A phenylalanine on a helix stands out in the binding site of our target, a thioredoxin family protein. Around it lie a leucine, a methionine and loops rich in polar groups. The binder is a nanobody (VHH), numbered sequentially along its chain rather than by an antibody scheme.

Target sequence: MSKVLVEFINTCPTCDGYSSYLKELQETYKDKIEVKLYYAGKDFDYLAKYGMVDRGTLIINEKNRYDVLSKKLIEQEIKKAIETPNS

Starting nanobody: QVQLVETGGGLVQPGGSLRLSCTASGFLLKDYSSNWVRQAPGKGLEWLSGISKDGGTIYYVDSVKGRFTISRDNAKNTLYLQMNSLQPDDTAVYFCARLDFSDDDPGRASWYWGQGTQVTVSS

Structure prediction before any mutation:
Amino acid sequence: MSKVLVEFINTCPTCDGYSSYLKELQETYKDKIEVKLYYAGKDFDYLAKYGMVDRGTLIINEKNRYDVLSKKLIEQEIKKAIETPNS
Amino acid sequence: QVQLVETGGGLVQPGGSLRLSCTASGFLLKDYSSNWVRQAPGKGLEWLSGISKDGGTIYYVDSVKGRFTISRDNAKNTLYLQMNSLQPDDTAVYFCARLDFSDDDPGRASWYWGQGTQVTVSS
């Protein structure tokens, strides 16, 4: 069973609820997803991998990028990815 | 007043070397991660390399790995980029950069850099 890779680049660690929400989703979906959080200004590996961003950015399976976010969109796109063969 | 000043650019032949310097004032480099970015003519910004505040983590993009070396001298509050084996594709304005955060929801990141230093690789 392949896990859906869910990466989030957090650009506001003191005011952004999306990192906390993704941790909740990781508990909900357990073995179906893997959540990796990157903190802009602290982590570098996302920069080499994805480049510079100017806002919170969700990346699913190293392909699909979203930077206009809501909790609804985040869970919808994760569920979609779980249901695909490439998840 | 936060200020970053890049120096050390110039004209060099292919295969040549340059060392860039970035002196910070108004803050200490040791308190932040430090980055080099560049902008080639007609292109967007490209992140090249970073060094963590404690100096223990260093990253490079693949296109410069093995040719460029980032380093920092905390006593001089200065960041360096040693550039070897330069090629015409390395022609760009080079910036050192600090990342500032905004408290806007969903959150924004504002990159702060100086005026940059021009590197031109041409025969």
């Amino acid at each position: 069973m392949s896990k859906v890779l869910v990466e989030f680049i957090n650009t506001c660690p003191t005011c952004d609820g999306y990192s906390s929400y993704l941790k909740e989703l990781q508990e909900t979906y357990k073995d179906k997803i893997e959540v990796k959080l990157y903190y802009a200004g602290k982590d570098f590996d996302y920069l080499a991998k994805y480049g510079m961003v100017d806002r919170g950015t969700l990346i699913i399976n190293e392909k699909n990028r979203y930077d206009v976010l809501s909790k609804k969109l985040i869970e919808q796109e994760i569920k979609k990815a779980i249901e695909t063969p490439n998840s | 007043q936060v200020q970053l000043v890049e120096t050390g650019g110039g004209l060099v032949q292919p295969g040549g070397s340059l060392r860039l310097s970035c002196t910070a004032s108004g803050f200490l480099l040791k308190d932040y991660s430090s980055n080099w970015v560049r902008q080639a003519p007609g292109k967007g910004l490209e992140w090249l390399s970073g060094i963590s505040k404690d100096g223990g983590t260093i990253y490079y993009v693949d296109s410069v790995k093995g040719r460029f070396t980032i380093s920092r001298d905390n006593a001089k509050n200065t960041l360096y980029l040693q550039m070897n084996s330069l090629q015409p594709d390395d022609t760009a304005v080079y910036f050192c950069a600090r990342l500032d955060f905004s408290d806007d929801d969903p959150g924004r990141a504002s990159w702060y850099w100086g005026q940059g230093t021009q590197v031109t690789v041409s025969s």

Every structure and every effect on binding described here comes from computation, not from experiment.

At the start, target Phe44 is surrounded by the binder's Ser33 in CDR1, Thr57 and Tyr59 in CDR2, and framework Trp47. Target Leu47 and Met52 meet binder Trp47 and Trp111, while CDR3 also reaches target Thr11, Pro13, Ala40 and Asp54. All substitutions are in the binder. Each mutant is made from, and compared with, the best design so far, which we call the reference.

We begin with Ser33→Arg/Ser34→Arg/Asp103→Arg. Ser33 hydrogen-bonds to the backbone of target Gly41 and rests against target Phe44, while Ser34 in CDR1 and Asp103 in CDR3 have no lasting contact. For this mutant, the model expects binding to fall sharply. No reliable bound arrangement emerges. Crowding at position 33 is plausible, but the three arginines cannot be judged separately.

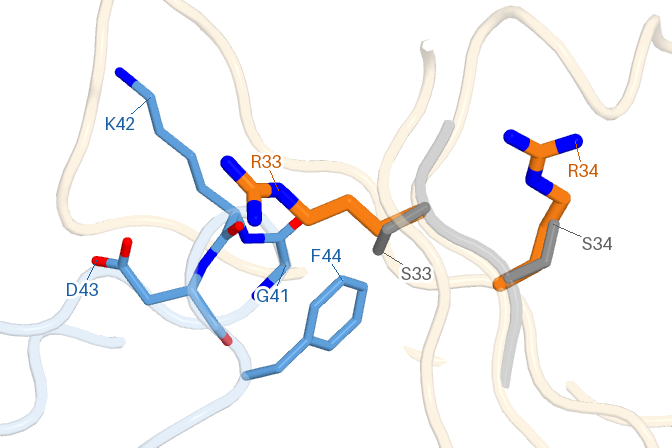
Ser33→Arg/Ser34→Arg laid onto the earlier design's pose near target Gly41, Lys42, Asp43 and Phe44, with old side chains gray, new ones orange and target residues blue. These views use one predicted model apiece and draw its polar contacts as dashes; the discussion ignores those that don't recur across predictions.

Leu99→Val shortens a CDR3 side chain that leans on target Ala40. What happens to predicted binding is that it goes far down. The nanobody can no longer be placed with confidence. Valine is still hydrophobic, so leucine's reach and shape probably matter here.

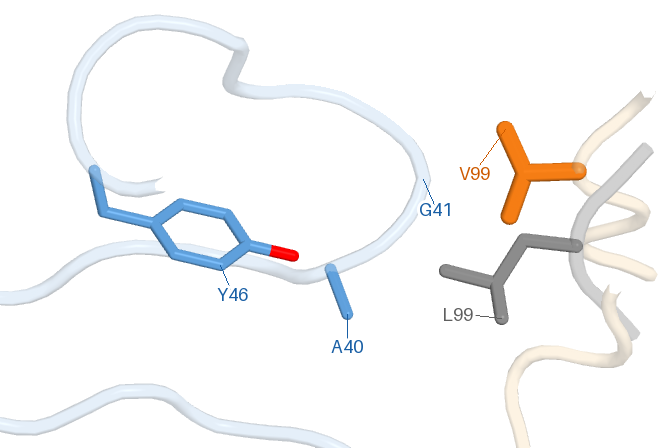
Leu99→Val beside target Ala40, Gly41 and Tyr46.

Now consider Asn35→Ile/Asp100→Gln/Phe101→Arg. Asn35 in CDR1 grazes target Phe44 and Leu47. In CDR3, Asp100 has no steady partner, and Phe101 lies against target Thr11, Pro13 and Ala40. So, this mutant versus the reference: the mutant is predicted to bind tighter, and it becomes the new reference.

Ile35 settles against target Phe44, while Gln100 stays unengaged. Arg101 hydrogen-bonds to the backbone of target Asn10, Cys12 and Ala40 and to the side chains of target Asn10 and Tyr39. Its long arm and guanidinium donors seem suited to polar groups that a phenyl ring cannot satisfy, although the credit belongs to the three substitutions together.

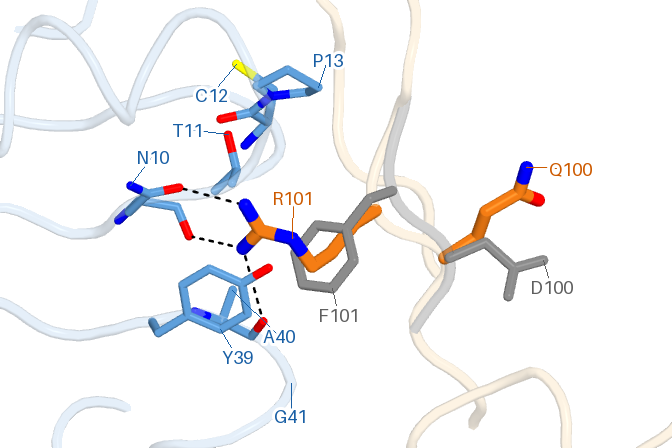
Phe101→Arg and Asp100→Gln near target Asn10 to Pro13 and Tyr39 to Gly41.

Ser34→Arg, now on its own, replaces a serine that only brushes target Phe44. In silico, affinity declines steeply relative to the reference. Arg34 finds no stable partner, and binder Arg101 loses target Tyr39 and the Asn10 backbone while forming a salt bridge with target Asp16. The harm appears indirect, perhaps because bulk in CDR1 disturbs the seating of CDR3.

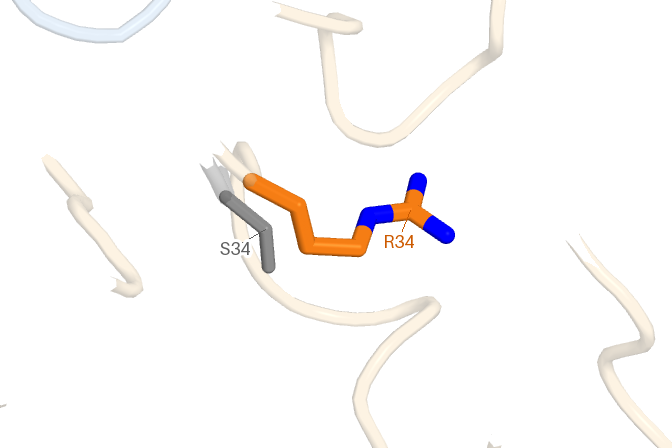
Ser34→Arg, with no target residue close enough to be drawn.

Ser102→Ala/Ser110→Arg alters two CDR3 positions. Ser102 skims target Thr11, Cys12 and Pro13, and Ser110 makes no regular contact. For this pair, the model expects binding to rise, and both are carried forward. Ala102 forms a backbone-to-backbone hydrogen bond with target Thr11 and fits against target Cys12, though binder Ser33 loses its bond to target Gly41. A small nonpolar side chain may let the two backbones draw together. Arg110 has no steady contact, but an indirect contribution remains possible.

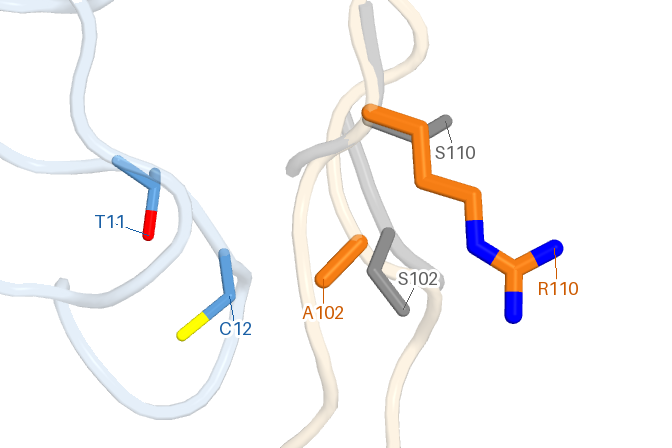
Ser102→Ala/Ser110→Arg with target Thr11 and Cys12.

Tyr32→Ser removes a CDR1 ring that has no settled contact with the target. Predicted binding goes up, and this mutant becomes the reference. Ser32 does not engage the target either. Elsewhere, binder Arg101 gains contact with target Ala40, binder Trp111 meets target Leu47 and hydrogen-bonds to the backbone of target Val53, and binder Thr57 leaves target Phe44. Losing the ring may let the loops settle differently, but the local contacts offer no explanation.

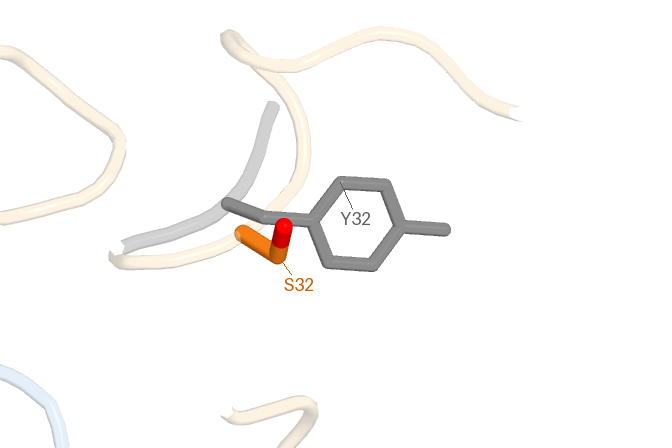
Tyr32→Ser, with no target residue within drawing distance.

Leu99→Asn puts a polar side chain of similar size where leucine touches target Ala40. Set against the reference, the mutant is predicted to bind much more weakly. Asn99 contacts target Met52 instead, and binder Arg101 lets go of target Tyr39 and the Asn10 backbone. Together with the valine result, this suggests that the position needs both leucine's shape and its nonpolar character.

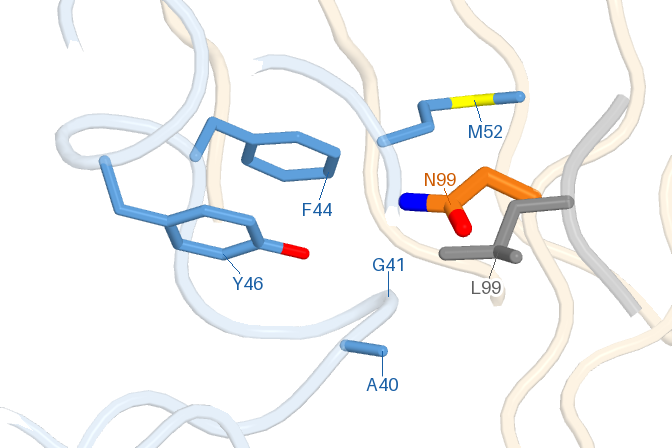
Leu99→Asn among target Ala40, Gly41, Phe44, Tyr46 and Met52.

Ile35→Asn/Gln100→Thr/Arg101→Phe restores two starting residues. Ile35 touches target Phe44, Gln100 is unengaged, and Arg101 hydrogen-bonds to target Asn10, Tyr39 and Ala40. In silico, affinity declines relative to the reference. The pose shifts, Asn35 only grazes the target, and Phe101 returns to target Thr11, Pro13 and Ala40 without hydrogen bonds. Binder Ala102 also loses its hold on target Thr11 and Cys12. The result supports the Ile35 and Arg101 combination without separating its members.

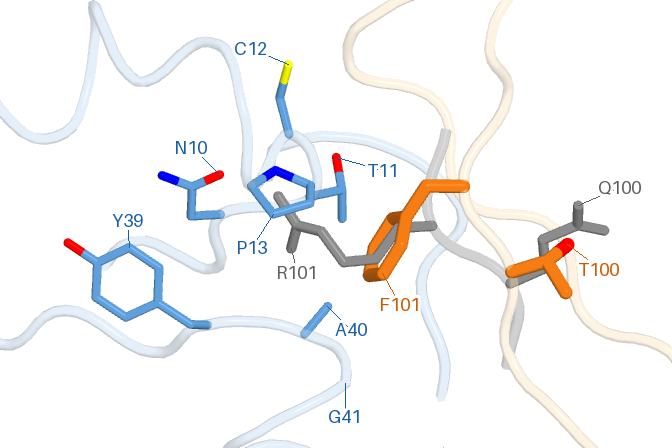
Arg101→Phe and Gln100→Thr near target Asn10 to Pro13 and Tyr39 to Gly41.

Arg101→Tyr/Ala102→Tyr replaces that same arginine and the alanine lying along target Thr11 and Cys12. For the two tyrosines, the model expects binding to fall a long way. Tyr101 bonds to the backbone of target Ala40 but not to target Asn10 or Tyr39, and Tyr102 makes no lasting contact. A hydroxyl probably cannot stand in for a guanidinium group, and a ring may be too large for position 102.

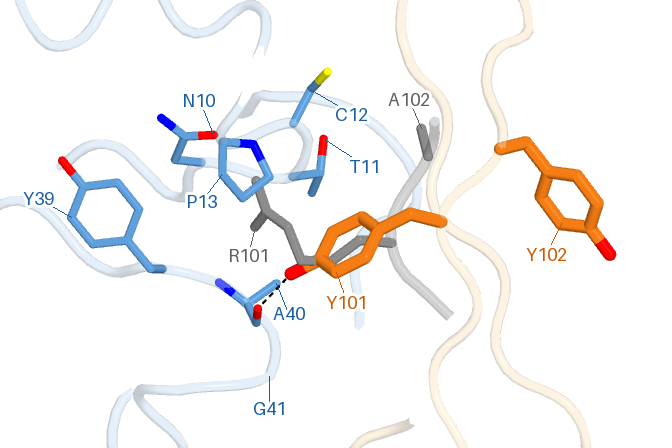
Arg101→Tyr/Ala102→Tyr near target Asn10 to Pro13 and Tyr39 to Gly41.

In CDR2, Gly50→Pro/Tyr59→Lys changes a glycine in faint contact with target Phe44 and a tyrosine resting on target Phe44 and Asp45. What happens to computed binding is that it drops heavily. Locally, the contacts look attractive: Pro50 meets target Phe44 and Leu47, and Lys59 adds a salt bridge to target Asp45. However, binder Ser33 and Ile35 both lose target Phe44, and binder Arg101 loses the target Asn10 backbone. The new contacts seem to cost more valuable ones.

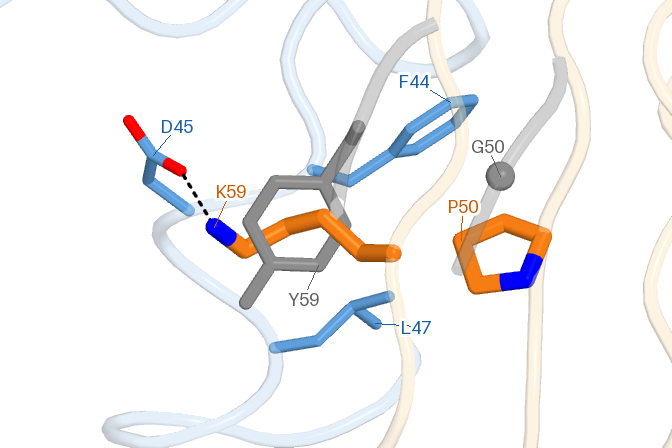
Gly50→Pro/Tyr59→Lys with target Phe44, Asp45 and Leu47.

Leu99→Arg brings length and charge to the contact with target Ala40. So, this mutant versus the reference: predicted binding is far weaker. The model finds no convincing complex. A snug nonpolar space at position 99 would account for arginine, asparagine and valine alike.

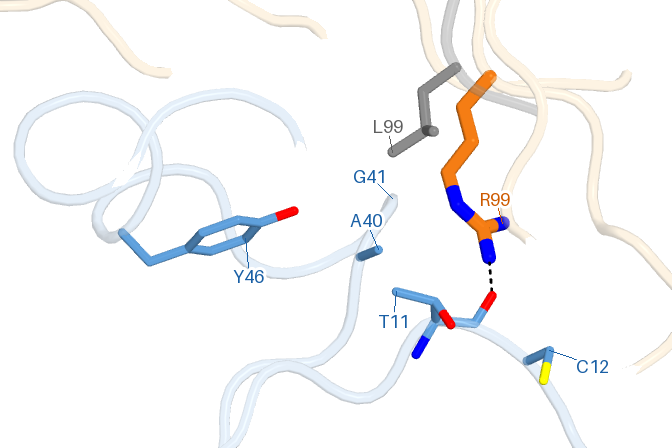
Leu99→Arg with target Thr11, Cys12, Ala40, Gly41 and Tyr46.

Arg101→Ala/Ala102→Glu trims the side chain that reaches target Asn10 and Tyr39, and puts an acid where alanine meets target Thr11 and Cys12. In silico, affinity falls far below that of the reference. Ala101 scarcely reaches target Thr11 and Cys12, and Glu102 holds on to nothing. The likely cause is the loss of hydrogen bonding at both positions.

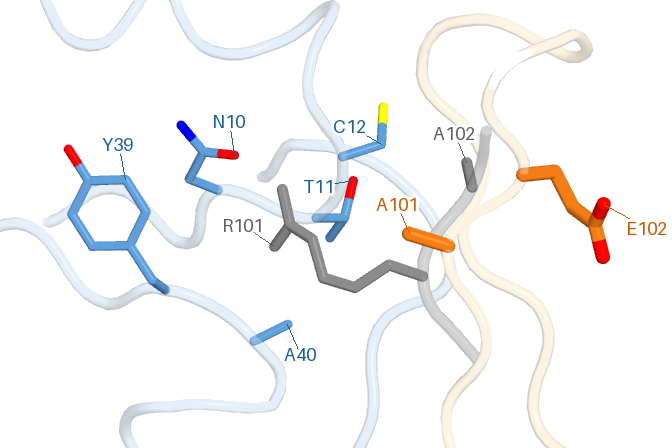
Arg101→Ala/Ala102→Glu with target Asn10, Thr11, Cys12, Tyr39 and Ala40.

Arg101→Lys/Asp103→Thr/Arg108→Lys lies wholly in CDR3. Arg101 bonds to target Asn10, Tyr39 and Ala40, Asp103 brushes target Pro13, and Arg108 forms a salt bridge with target Asp54 while lying against the like-charged target Arg55. Here the model expects a large fall in binding. Lys101 keeps only a contact with target Thr11, Thr103 is unengaged, and Lys108 makes only glancing contact. Binder Ala102 loses its backbone bond too. Positive charge alone may be insufficient at position 101, since lysine lacks arginine's flat array of donors, though the other substitutions may share the blame.

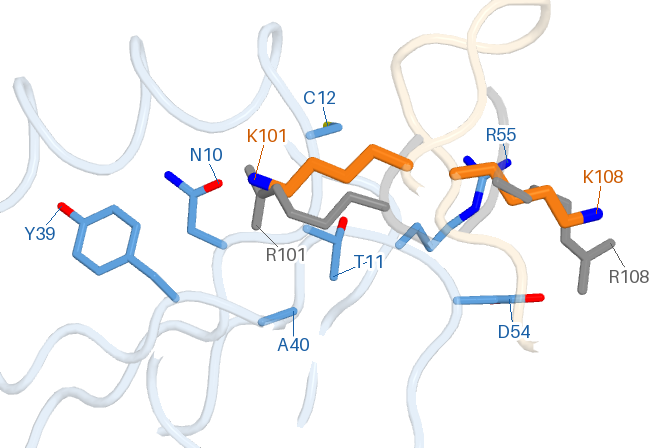
Arg101→Lys and Arg108→Lys with target Asn10 to Cys12, Tyr39, Ala40, Asp54 and Arg55.

Ile35→Asp/Tyr59→Thr changes two neighbors of target Phe44, of which the tyrosine also touches target Asp45. Predicted binding goes down. Both new residues still reach target Phe44, but Thr59 misses target Asp45, and binder Trp47 trades target Met52 for Phe44 and Ala48. A carboxylate is probably a poor partner for a nonpolar ring, and threonine covers less surface than tyrosine.

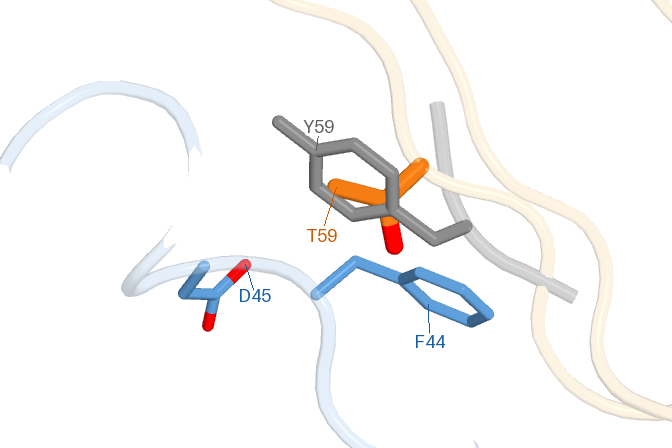
Tyr59→Thr beside target Phe44 and Asp45.

Asp54→Trp concerns the binder's own Asp54, a CDR2 residue with no steady target contact. Compared with the reference, the mutant is predicted to bind far more weakly. Yet Trp54 lies against target Tyr39, Gly41 and Lys42, and binder Ser33 regains its bond to target Gly41. These contacts do not explain the loss, and they show that added contact need not improve a design.

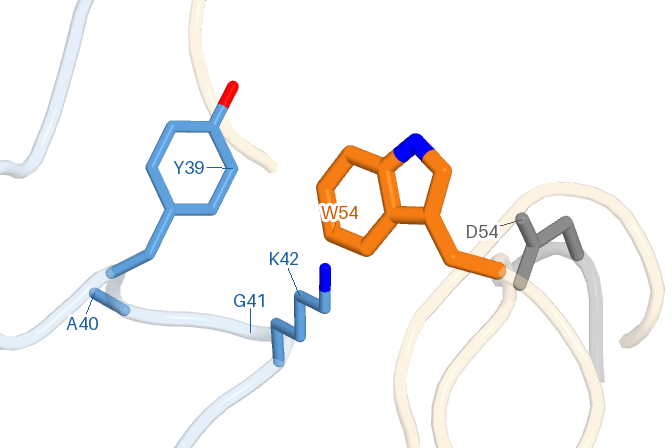
Binder Asp54→Trp near target Tyr39, Ala40, Gly41 and Lys42.

Ser52→Lys/Arg101→Lys/Asp103→Ser changes a CDR2 serine touching target Lys42, the arginine bonded to target Asn10, Tyr39 and Ala40, and the aspartate near target Pro13. In silico, affinity declines greatly. There is no trustworthy pose to inspect. Repulsion between binder Lys52 and target Lys42 could contribute, as could the loss of arginine's hydrogen bonds.

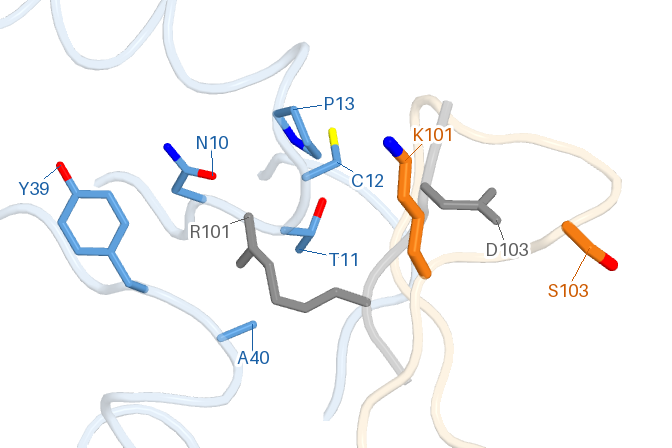
Arg101→Lys and Asp103→Ser with target Asn10 to Pro13, Tyr39 and Ala40.

Arg108→Lys, taken alone, changes the residue that pairs with target Asp54 beside target Arg55. The model expects binding to hold about level, and the reference keeps its arginine. Lys108 touches both target residues but lacks the salt bridge, which therefore seems to contribute little. By inference, the large loss with Arg101→Lys/Asp103→Thr/Arg108→Lys owes more to the other two substitutions.

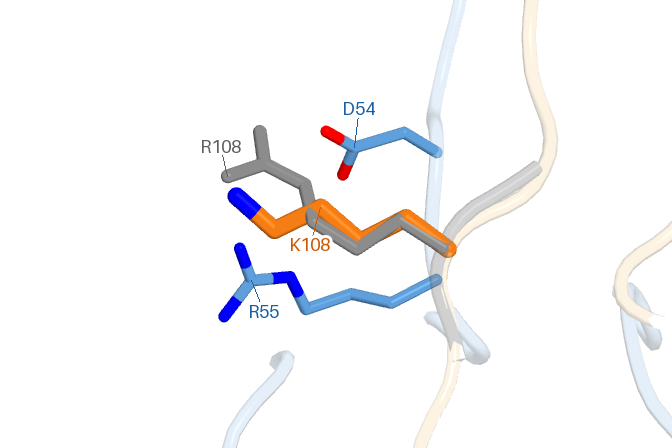
Arg108→Lys beside target Asp54 and Arg55.

Gly50→Gln adds a side chain where glycine just reaches target Phe44. What happens to modelled binding is that it plunges. No dependable complex is predicted. Since the mutant containing Pro50 also fares badly, there may be little room for a side chain here.

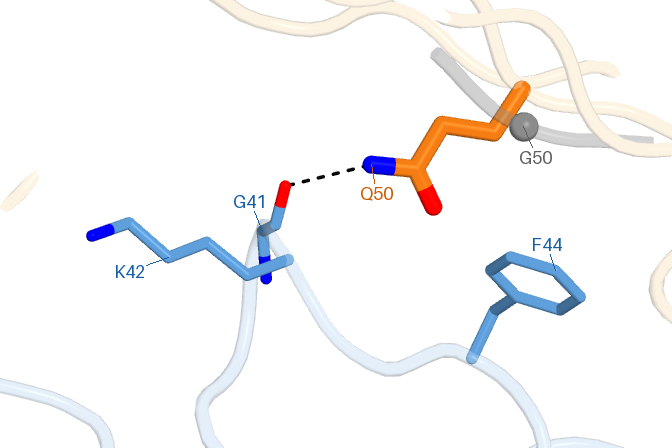
Gly50→Gln near target Gly41, Lys42 and Phe44.

Ser34→Gly/Asp105→Ser alters the serine at the edge of target Phe44 and a CDR3 aspartate that touches and hydrogen-bonds to target Thr14. So, this mutant versus the reference: they are predicted to bind about the same, and neither substitution is kept. Gly34 still grazes target Phe44, and Ser105 preserves the hydrogen bond, which apparently needs no negative charge.

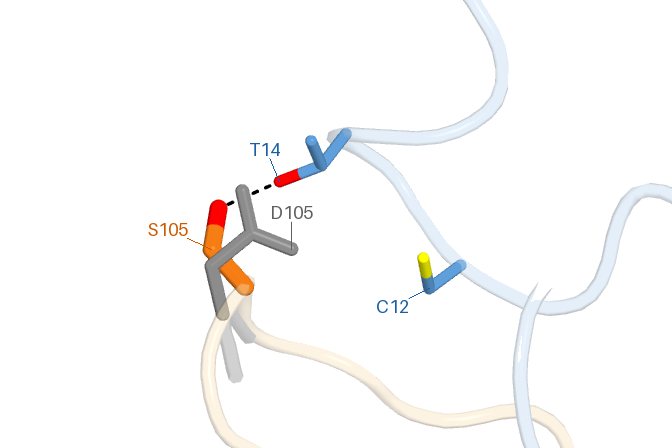
Asp105→Ser with target Cys12 and Thr14.

The best design overall carries Tyr32→Ser/Asn35→Ile/Asp100→Gln/Phe101→Arg/Ser102→Ala/Ser110→Arg. It is predicted to bind far better than the starting nanobody, and its interface is modelled with confidence.

Final sequence: QVQLVETGGGLVQPGGSLRLSCTASGFLLKDSSSIWVRQAPGKGLEWLSGISKDGGTIYYVDSVKGRFTISRDNAKNTLYLQMNSLQPDDTAVYFCARLQRADDDPGRARWYWGQGTQVTVSS

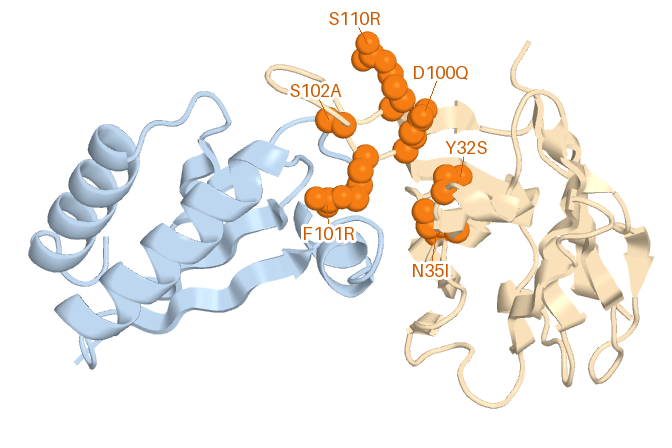
The whole final complex, with the target pale blue, the binder pale orange and the side chains that differ from the start as orange spheres.

What does this target want from a binder? At the polar patch around target Asn10, Thr11, Cys12, Tyr39 and Ala40, the predictions favor a CDR3 with Arg101 to supply hydrogen bonds, a small Ala102 to allow backbone pairing, and Leu99 for a close nonpolar fit. The evidence for leucine comes from single substitutions, whereas that for the other two comes from combinations.

Around target Phe44, they favor small binder residues at 33 and 50 alongside nonpolar Ile35 and aromatic Tyr59. Binder Trp47 and Trp111 cover target Leu47 and Met52, with binder Trp113 also on the methionine, and binder Ala109 pairs its backbone with target Asp54, though no mutant tests these positions. Serine is preferred to tyrosine at binder position 32 despite making no steady contact. Binder positions 105 and 108 look more forgiving, accepting serine and lysine respectively.

The predictions disfavor shortening Leu99 or making it polar, adding bulk at binder positions 34 and 50, and placing tryptophan at binder position 54. They also disfavor every tested combination that removes Arg101, enlarges Ala102 or makes Ile35 polar. A new salt bridge is not expected to pay when it comes with a loosening of the hydrogen bonds around binder Arg101.